The target was a KilA N-terminal/APSES-type HTH DNA-binding domain-containing protein from Cyanobacteriota.

Target sequence: MDLDIPLHLILAAMSDEGGMFKKTSAADFCARWTLDKKGVAIDQRGYREASKALLSELTGYQTTSTNIWLSDRERTPELVEKYLTLVDLVWMAEKLKEKAVDDSAKDM

Starting minibinder sequence: MTREELIKKLEKINKKNEEYLKEAKELVKKAKDSDKEEAYKLIIKILIKAIKIKENIKEEIDTIVEFLKNS

Backbone model:
């Protein structure tokens, strides 16, 4: 019996095609986060370089790889897209938490 | 629950998720040198981390909602 991986976690992981863990492309991820994390908007000079750097910092891959991911989703490893989805989820949850705390101060 | 107690609880849960992200990052690094069969095993490990992260985020949201209802 493998006690390190509970059955409900295995079943949830196997049901991923049902949409529980939707993948993000690297391009879509950077569209949501490069401005916030690097200070460069999508329409500013340097956006692609900032996005390549952000992805490299997050994944540990070289910018030659992260450059490919921004242009060609099909050459992006599935594992990388799964990881970026986790980062996206955690970062969105942190922003929602900050907004909720801020709004509670205003509504009081 | 006070606002300070809420913030401390959320920070504690956040720290657990940061550790899961660190573990997931190490799995991504292993994938650089992995063949297809090993990469599949790494994907399952990452999905399990995702489930644990989602459970922690649900706890954070439930905590915030309860705080707002009682404040």
């Amino acid at each position: 019996m493998d006690l390190d991986i509970p059955l409900h976690l295995i079943l949830a992981a196997m049901s991923d095609e049902g949409g529980m863990f939707k993948k993000t492309s690297a391009a879509d991820f950077c569209a949501r986060w490069t401005l916030d994390k690097k200070g460069v908007a999508i329409d500013q000079r340097g956006y692609r370089e900032a996005s390549k750097a952000l992805l490299s910092e997050l994944t540990g891959y070289q910018t030659t790889s992260t450059n490919i991911w921004l242009s060609d989703r099909e050459r992006t490893p599935e594992l990388v897209e799964k990881y970026l989805t986790l980062v996206d989820l955690v970062w969105m949850a942190e922003k929602l938490k900050e907004k909720a705390v801020d709004d509670s101060a205003k509504d009081m | 629950m006070t606002r300070e107690e809420l913030i401390k609880k959320l920070e504690k849960i956040n720290k657990k998720n940061e550790e899961y992200l660190k573990e997931a990052k190490e799995l991504v690094k292993k994938a650089k040198d992995s063949d297809k069969e090993e990469a599949y095993k790494l994907i399952i490990k990452i999905l399990i981390k995702a489930i644990k992260i989602k459970e922690n985020i649900k706890e954070e949201i439930d905590t915030i909602v309860e705080f707002l209802k009682n404040s």

All structures and binding effects described here came from computation rather than measurement.

When A24I/K32R/L42K was introduced into the starting design, predicted binding weakened. The substitutions enlarged a small side chain and swapped one positive residue for another on helix 1, and added a charge on helix 2. Neither binder could be placed reliably on the target, so contacts offered no explanation. The starting sequence remained the working design.

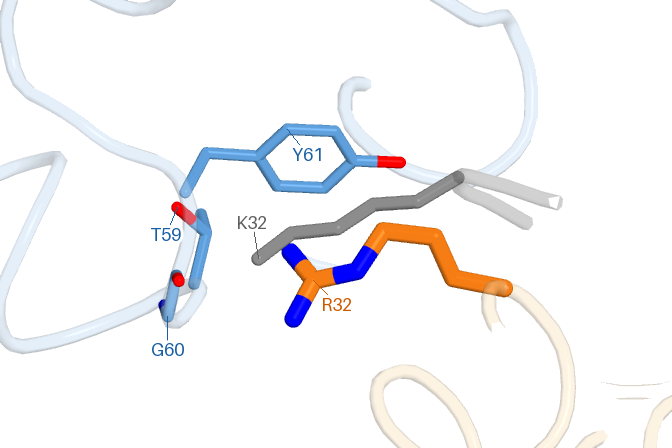
K32R near target T59, G60 and Y61, with the old side chain in gray, the new one in orange and target residues in blue. In every panel, a dashed line is a polar contact in that particular model; a bond that most other predictions lack is treated as absent in the text.

Introduced into the same binder, N14K/L47I/E60W impaired predicted binding. This mutant was more positively charged and carried a bulky tryptophan on helix 2, but it too lacked a convincing docking arrangement. The cause of the decline was unclear, and the substitutions were dropped.

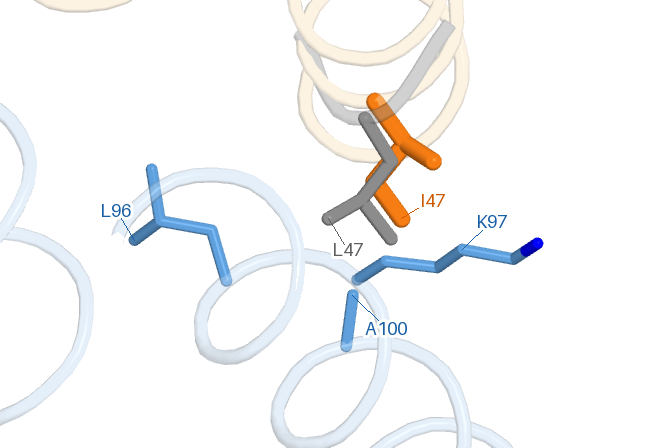
L47I near target L96, K97 and A100, with the old binder laid onto the new pose.

I43S/K49L/S71N seemed to help predicted binding greatly, and became the working design. The binder now took up a definite position, with S43 on helix 2 hydrogen bonding to target K82. A serine hydroxyl can accept a hydrogen bond from lysine, which isoleucine's side chain cannot. Neither L49 nor N71 made a lasting target contact, but all three changes arrived together, so the serine could not take sole credit.

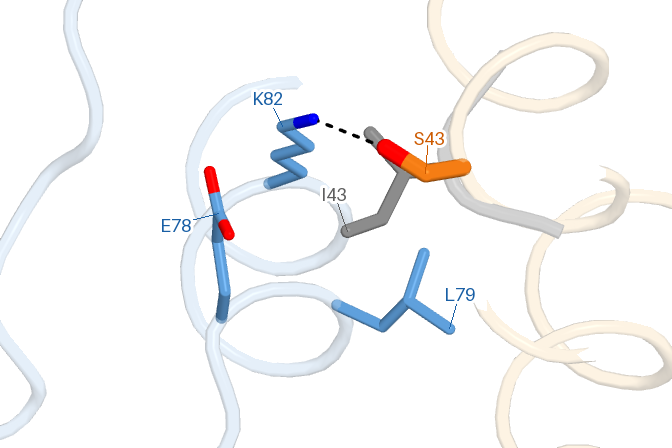
I43S with target E78, L79 and K82.

The I64L/F67V mutant's computed affinity sank far below that of the working design. On helix 2, I64 had rested against target K97 and A100, while F67 had only grazed target S104. With one reshaped and the other shrunk, the binder no longer docked reliably. Both replacements were hydrophobic, suggesting that shape mattered here as well as greasiness.

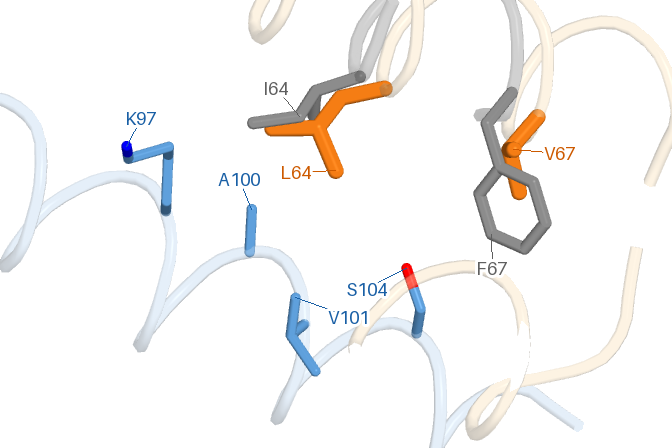
I64L/F67V with target K97, A100, V101 and S104.

Next came I48R, which strongly improved predicted binding and was kept. The isoleucine on helix 2 had touched target I5, whereas the arginine found no consistent partner. Elsewhere, binder K54, I61 and I64 gained contacts with target M14, L7 and L96, respectively. Binder K45 lost its salt bridge to target D2, and binder L47 left target A13 and K82. The new charge may have acted indirectly, favoring a fit in which the later part of helix 2 met more hydrophobic surface.

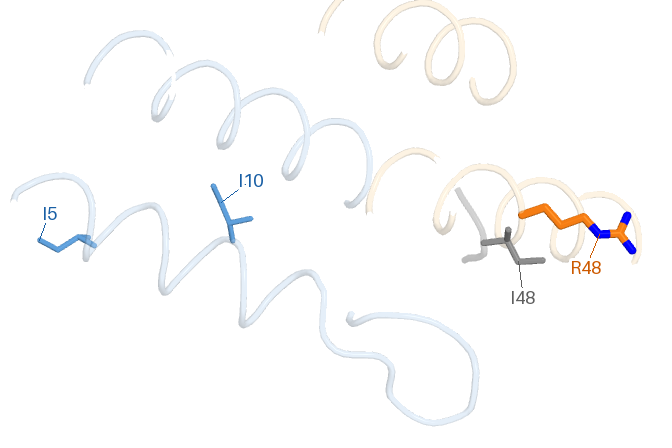
I48R with target I5 and I10.

When A24V was added to the working design, modelled binding fell sharply. The alanine on helix 1 had sat against target Y83, and valine reached both Y83 and L86. However, backbone hydrogen bonds from binder V28 and K32 to target Y61 disappeared, as did the bond from S43 to target K82. The extra bulk may have propped the surfaces apart, and alanine stayed.

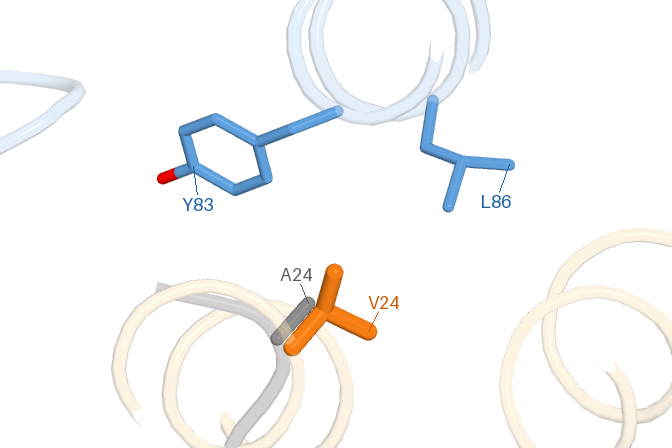
A24V with target Y83 and L86.

Placed in this binder, S43L severely impaired predicted binding. Leucine removed the hydroxyl that had bonded to target K82, and no dependable complex remained. Since the earlier designs with isoleucine here had also failed to settle, this single substitution suggested that the site suited a small polar residue better than a larger hydrophobic one.

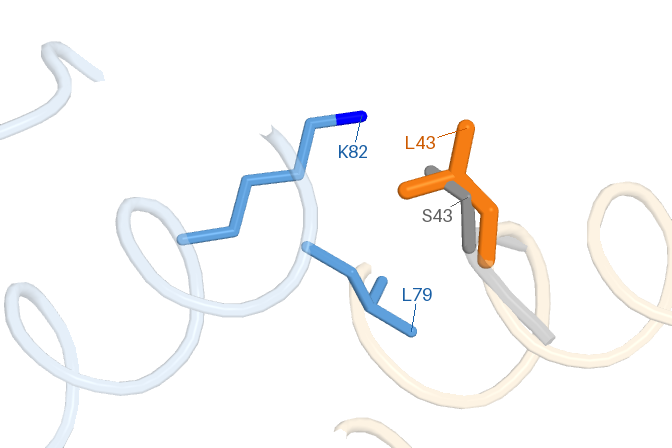
S43L near target L79 and K82, with the mutant laid onto the earlier design's pose.

L6R seemed not to matter for predicted binding, and was not carried forward. Neither side chain at this helix 1 position held a steady contact with the target. Other contacts shuffled: binder R3 stopped packing against target S104 and A105, for example, while binder F67 picked up target V101. The gains and losses apparently balanced.

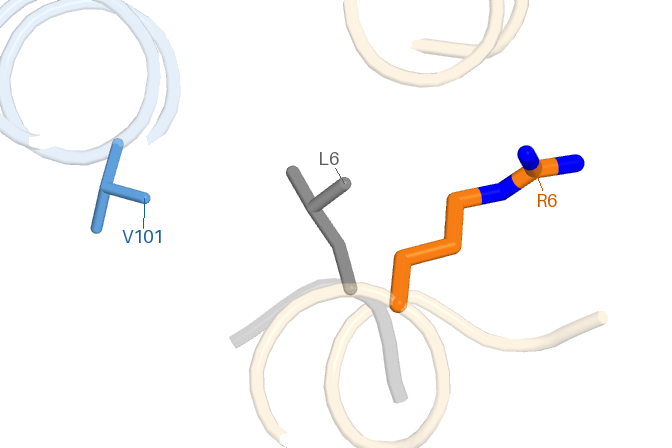
L6R with target V101.

The K25W/K29S/I46L mutant's expected affinity dropped far below the working design's. Binder K25 had done two jobs, hydrogen bonding to the backbone of target E57 and lying against L58 and Y83. Binder K29 had brushed target T59, and I46 had contacted target L79. The mutant had no well-defined placement. Tryptophan may have been a poor stand-in for lysine's flexible stem and charged tip, though the other changes could also have contributed.

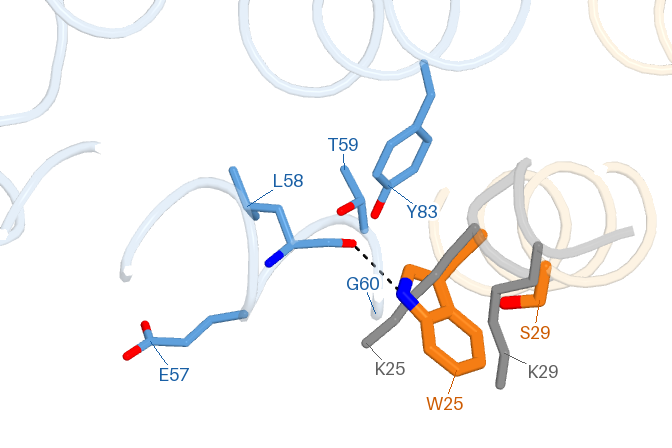
K25W/K29S with target E57, L58, T59, G60 and Y83.

Consider L10P/L42I/I64M, which hurt predicted binding badly. Binder L10 had leaned on target K97, L42 had skimmed target L79, and I64 had covered target L96 and A100. Afterward, the binder could not be positioned with confidence. Proline lacks the backbone NH used in helical hydrogen bonding, so disruption of helix 1 was a plausible cause, although it was not tested separately.

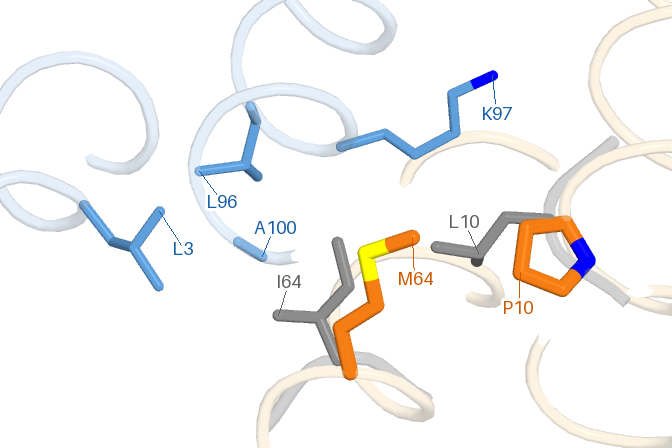
L10P/I64M near target L3, L96, K97 and A100, with the mutant laid onto the earlier design's pose.

When N14D/A50N/L68V went into the working design, computed binding became much weaker. Binder N14 had made only glancing contact with target V90 and E94, as had L68 with target L3, while A50 had nestled against target F21 and L86. The mutant lost its clear fit. A polar amide facing that hydrophobic patch, or a negative charge near target E94, might have been responsible.

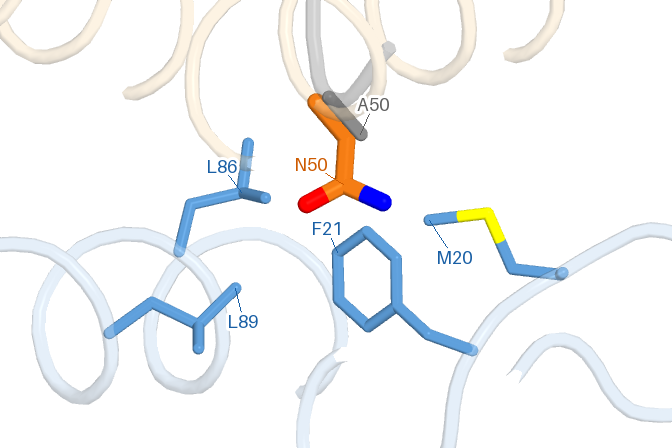
A50N near target M20, F21, L86 and L89, with the mutant laid onto the earlier design's pose.

In the same binder, A50L/L68W greatly impaired predicted binding, again leaving no reliable complex. Leucine matched the oily character of target F21 and L86 but may have been too large for the space alanine had occupied. Tryptophan also added considerable bulk near the end of helix 2, and the two effects could not be separated.

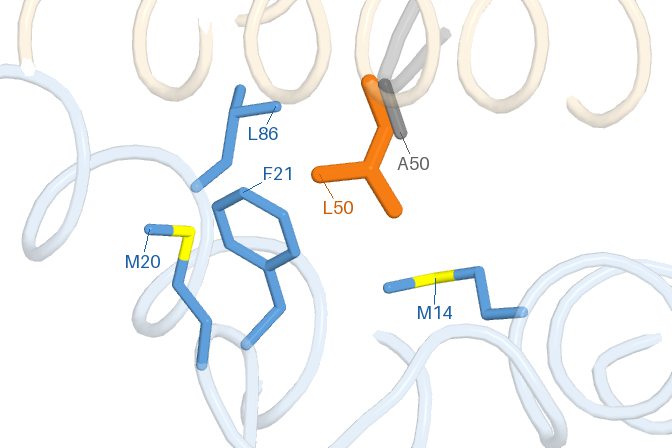
A50L with target M14, M20, F21 and L86.

E18R/L68F appeared to help predicted binding, and both substitutions joined the working design. On helix 1, E18 had lacked a steady partner, whereas R18 formed a salt bridge with target E94. On helix 2, F68 traded leucine's faint touch on target L3 for packing against A100, D103 and S104. Binder I53 and E60 also gained contacts with target V90 and A93, respectively, although the backbone bonds to target Y61 were lost. The complementary charge, the broader aromatic surface or both could have explained the gain.

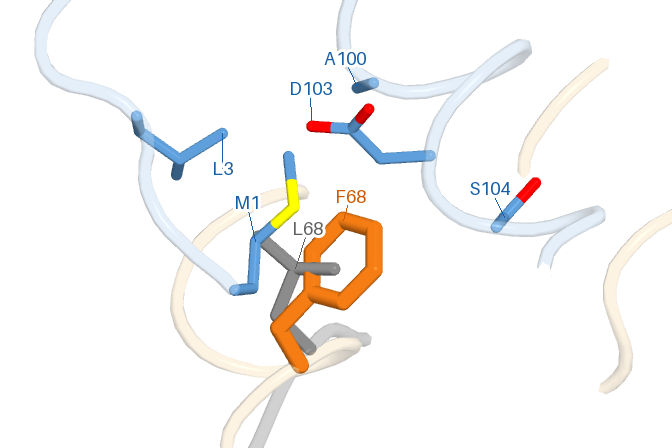
L68F with target M1, L3, A100, D103 and S104.

The K32Q mutant's predicted affinity stayed about level with the new working design's. Lysine had rested on target Y61 and hydrogen bonded to the backbone of G60, while glutamine kept only the Y61 contact. That bond and the positive charge therefore seemed dispensable, but with nothing gained, lysine stayed.

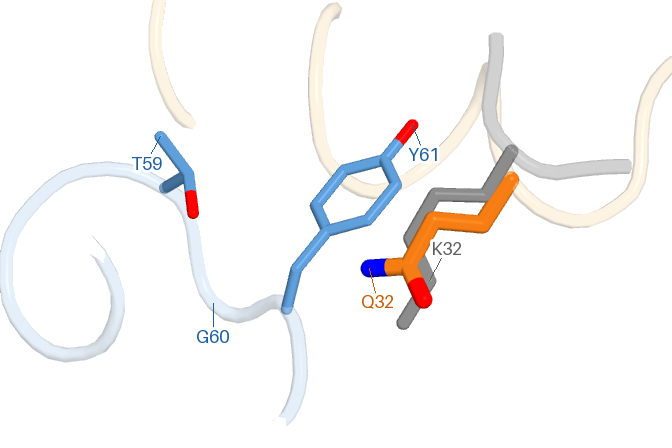
K32Q with target T59, G60 and Y61.

Then there was F67Y, which left modelled binding essentially unchanged. Both rings lay against target S104, and binder R3 gained a contact with target M108 without evident benefit. The added hydroxyl seemed to be tolerated but formed no new hydrogen bond to the target, and phenylalanine was retained.

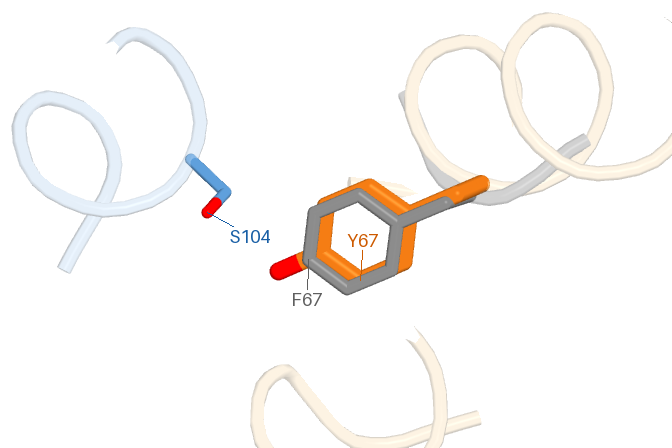
F67Y with target S104.

When K32W/I57M was introduced into the working design, predicted binding weakened greatly. W32 both touched and hydrogen bonded to target Y61, replacing lysine's bond to G60. On helix 2, I57 had fitted among target M14, L89 and A93, whereas methionine met M92 and A93. Despite some new contacts elsewhere, binder A50, K54 and I61 lost their respective contacts with target L86, M14 and L7. Disturbed central packing was a likely cause, though neither substitution was tested alone.

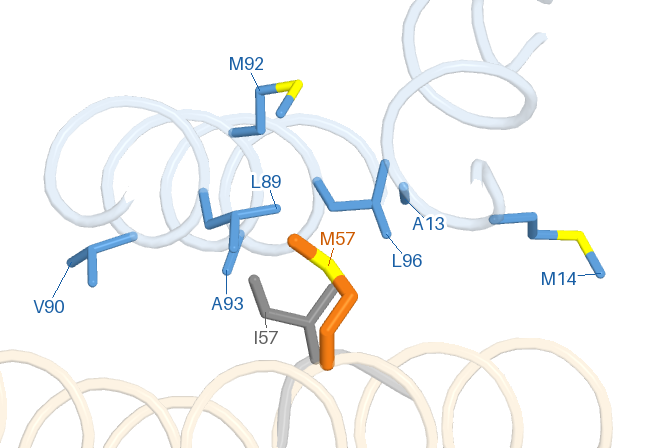
I57M with target residues including M14, L89, M92 and A93.

Introduced into this binder, A24I/K54M sharply reduced predicted binding. I24 still touched target Y83, but position 54 exchanged target M14 and L89 for F21, and the binder shifted. Its L47 gained target I10 and M14, while S43 lost its bond to target K82 and I53 left target L86 and V90. Crowding at position 24 would fit the A24V result, although K54M may have shared the blame.

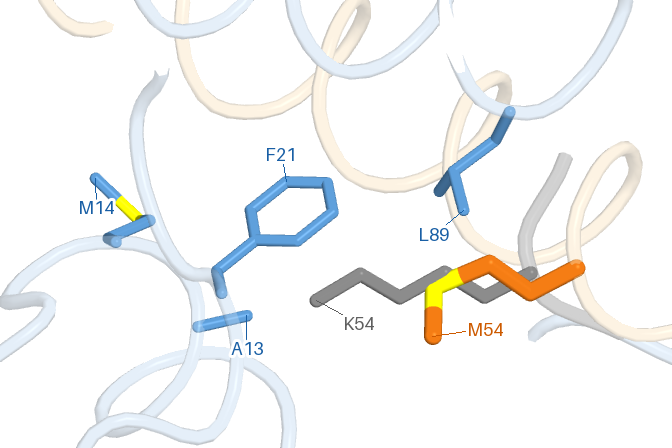
K54M with target A13, M14, F21 and L89.

The best design overall carried E18R/I43S/I48R/K49L/L68F/S71N. It had a confidently modelled interface and was predicted to bind far better than the start.

Final sequence: MTREELIKKLEKINKKNREYLKEAKELVKKAKDSDKEEAYKLSIKILRLAIKIKENIKEEIDTIVEFFKNN

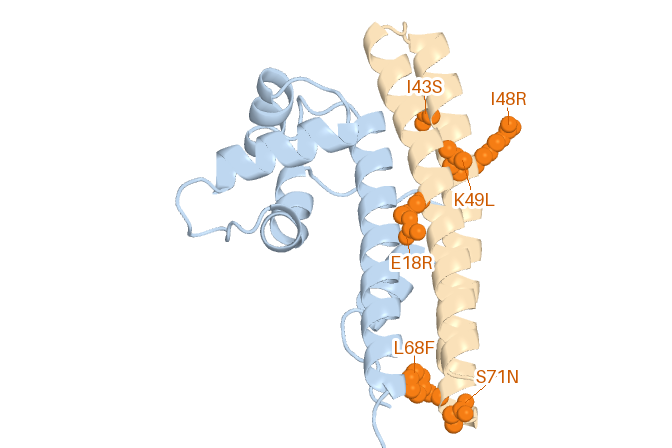
The final complex, with the target in pale blue, the binder in pale orange and side chains that differ from the start as orange spheres.

For this target, the predictions favored two helices presenting a closely fitted, largely hydrophobic face. Binder L21 and I53 covered target L86 and V90, I57 and K54 met target M14 and L89, and I61 and I64 extended the packing to target L7, L96 and A100. Small side chains suited position 24, against target Y83, and probably position 50, against target F21. The best design had phenylalanines at 67 and 68 near target S104, with tyrosine an equal option at 67.

Around that face, the predictions favored well-matched polar partners, most clearly serine at 43 for target K82. The best design also paired binder R18 with target E94, E11 with target K97, K25 with the backbone of target E57, and R3 with target V101 and S104. Arginine was preferred to isoleucine at 48 even without a lasting contact. The clearest things to avoid were extra bulk at 24 and a large hydrophobic residue at 43. Evidence from combined substitutions also argued against enlarging position 50, reshaping the isoleucines at 57 and 64, or putting proline inside helix 1.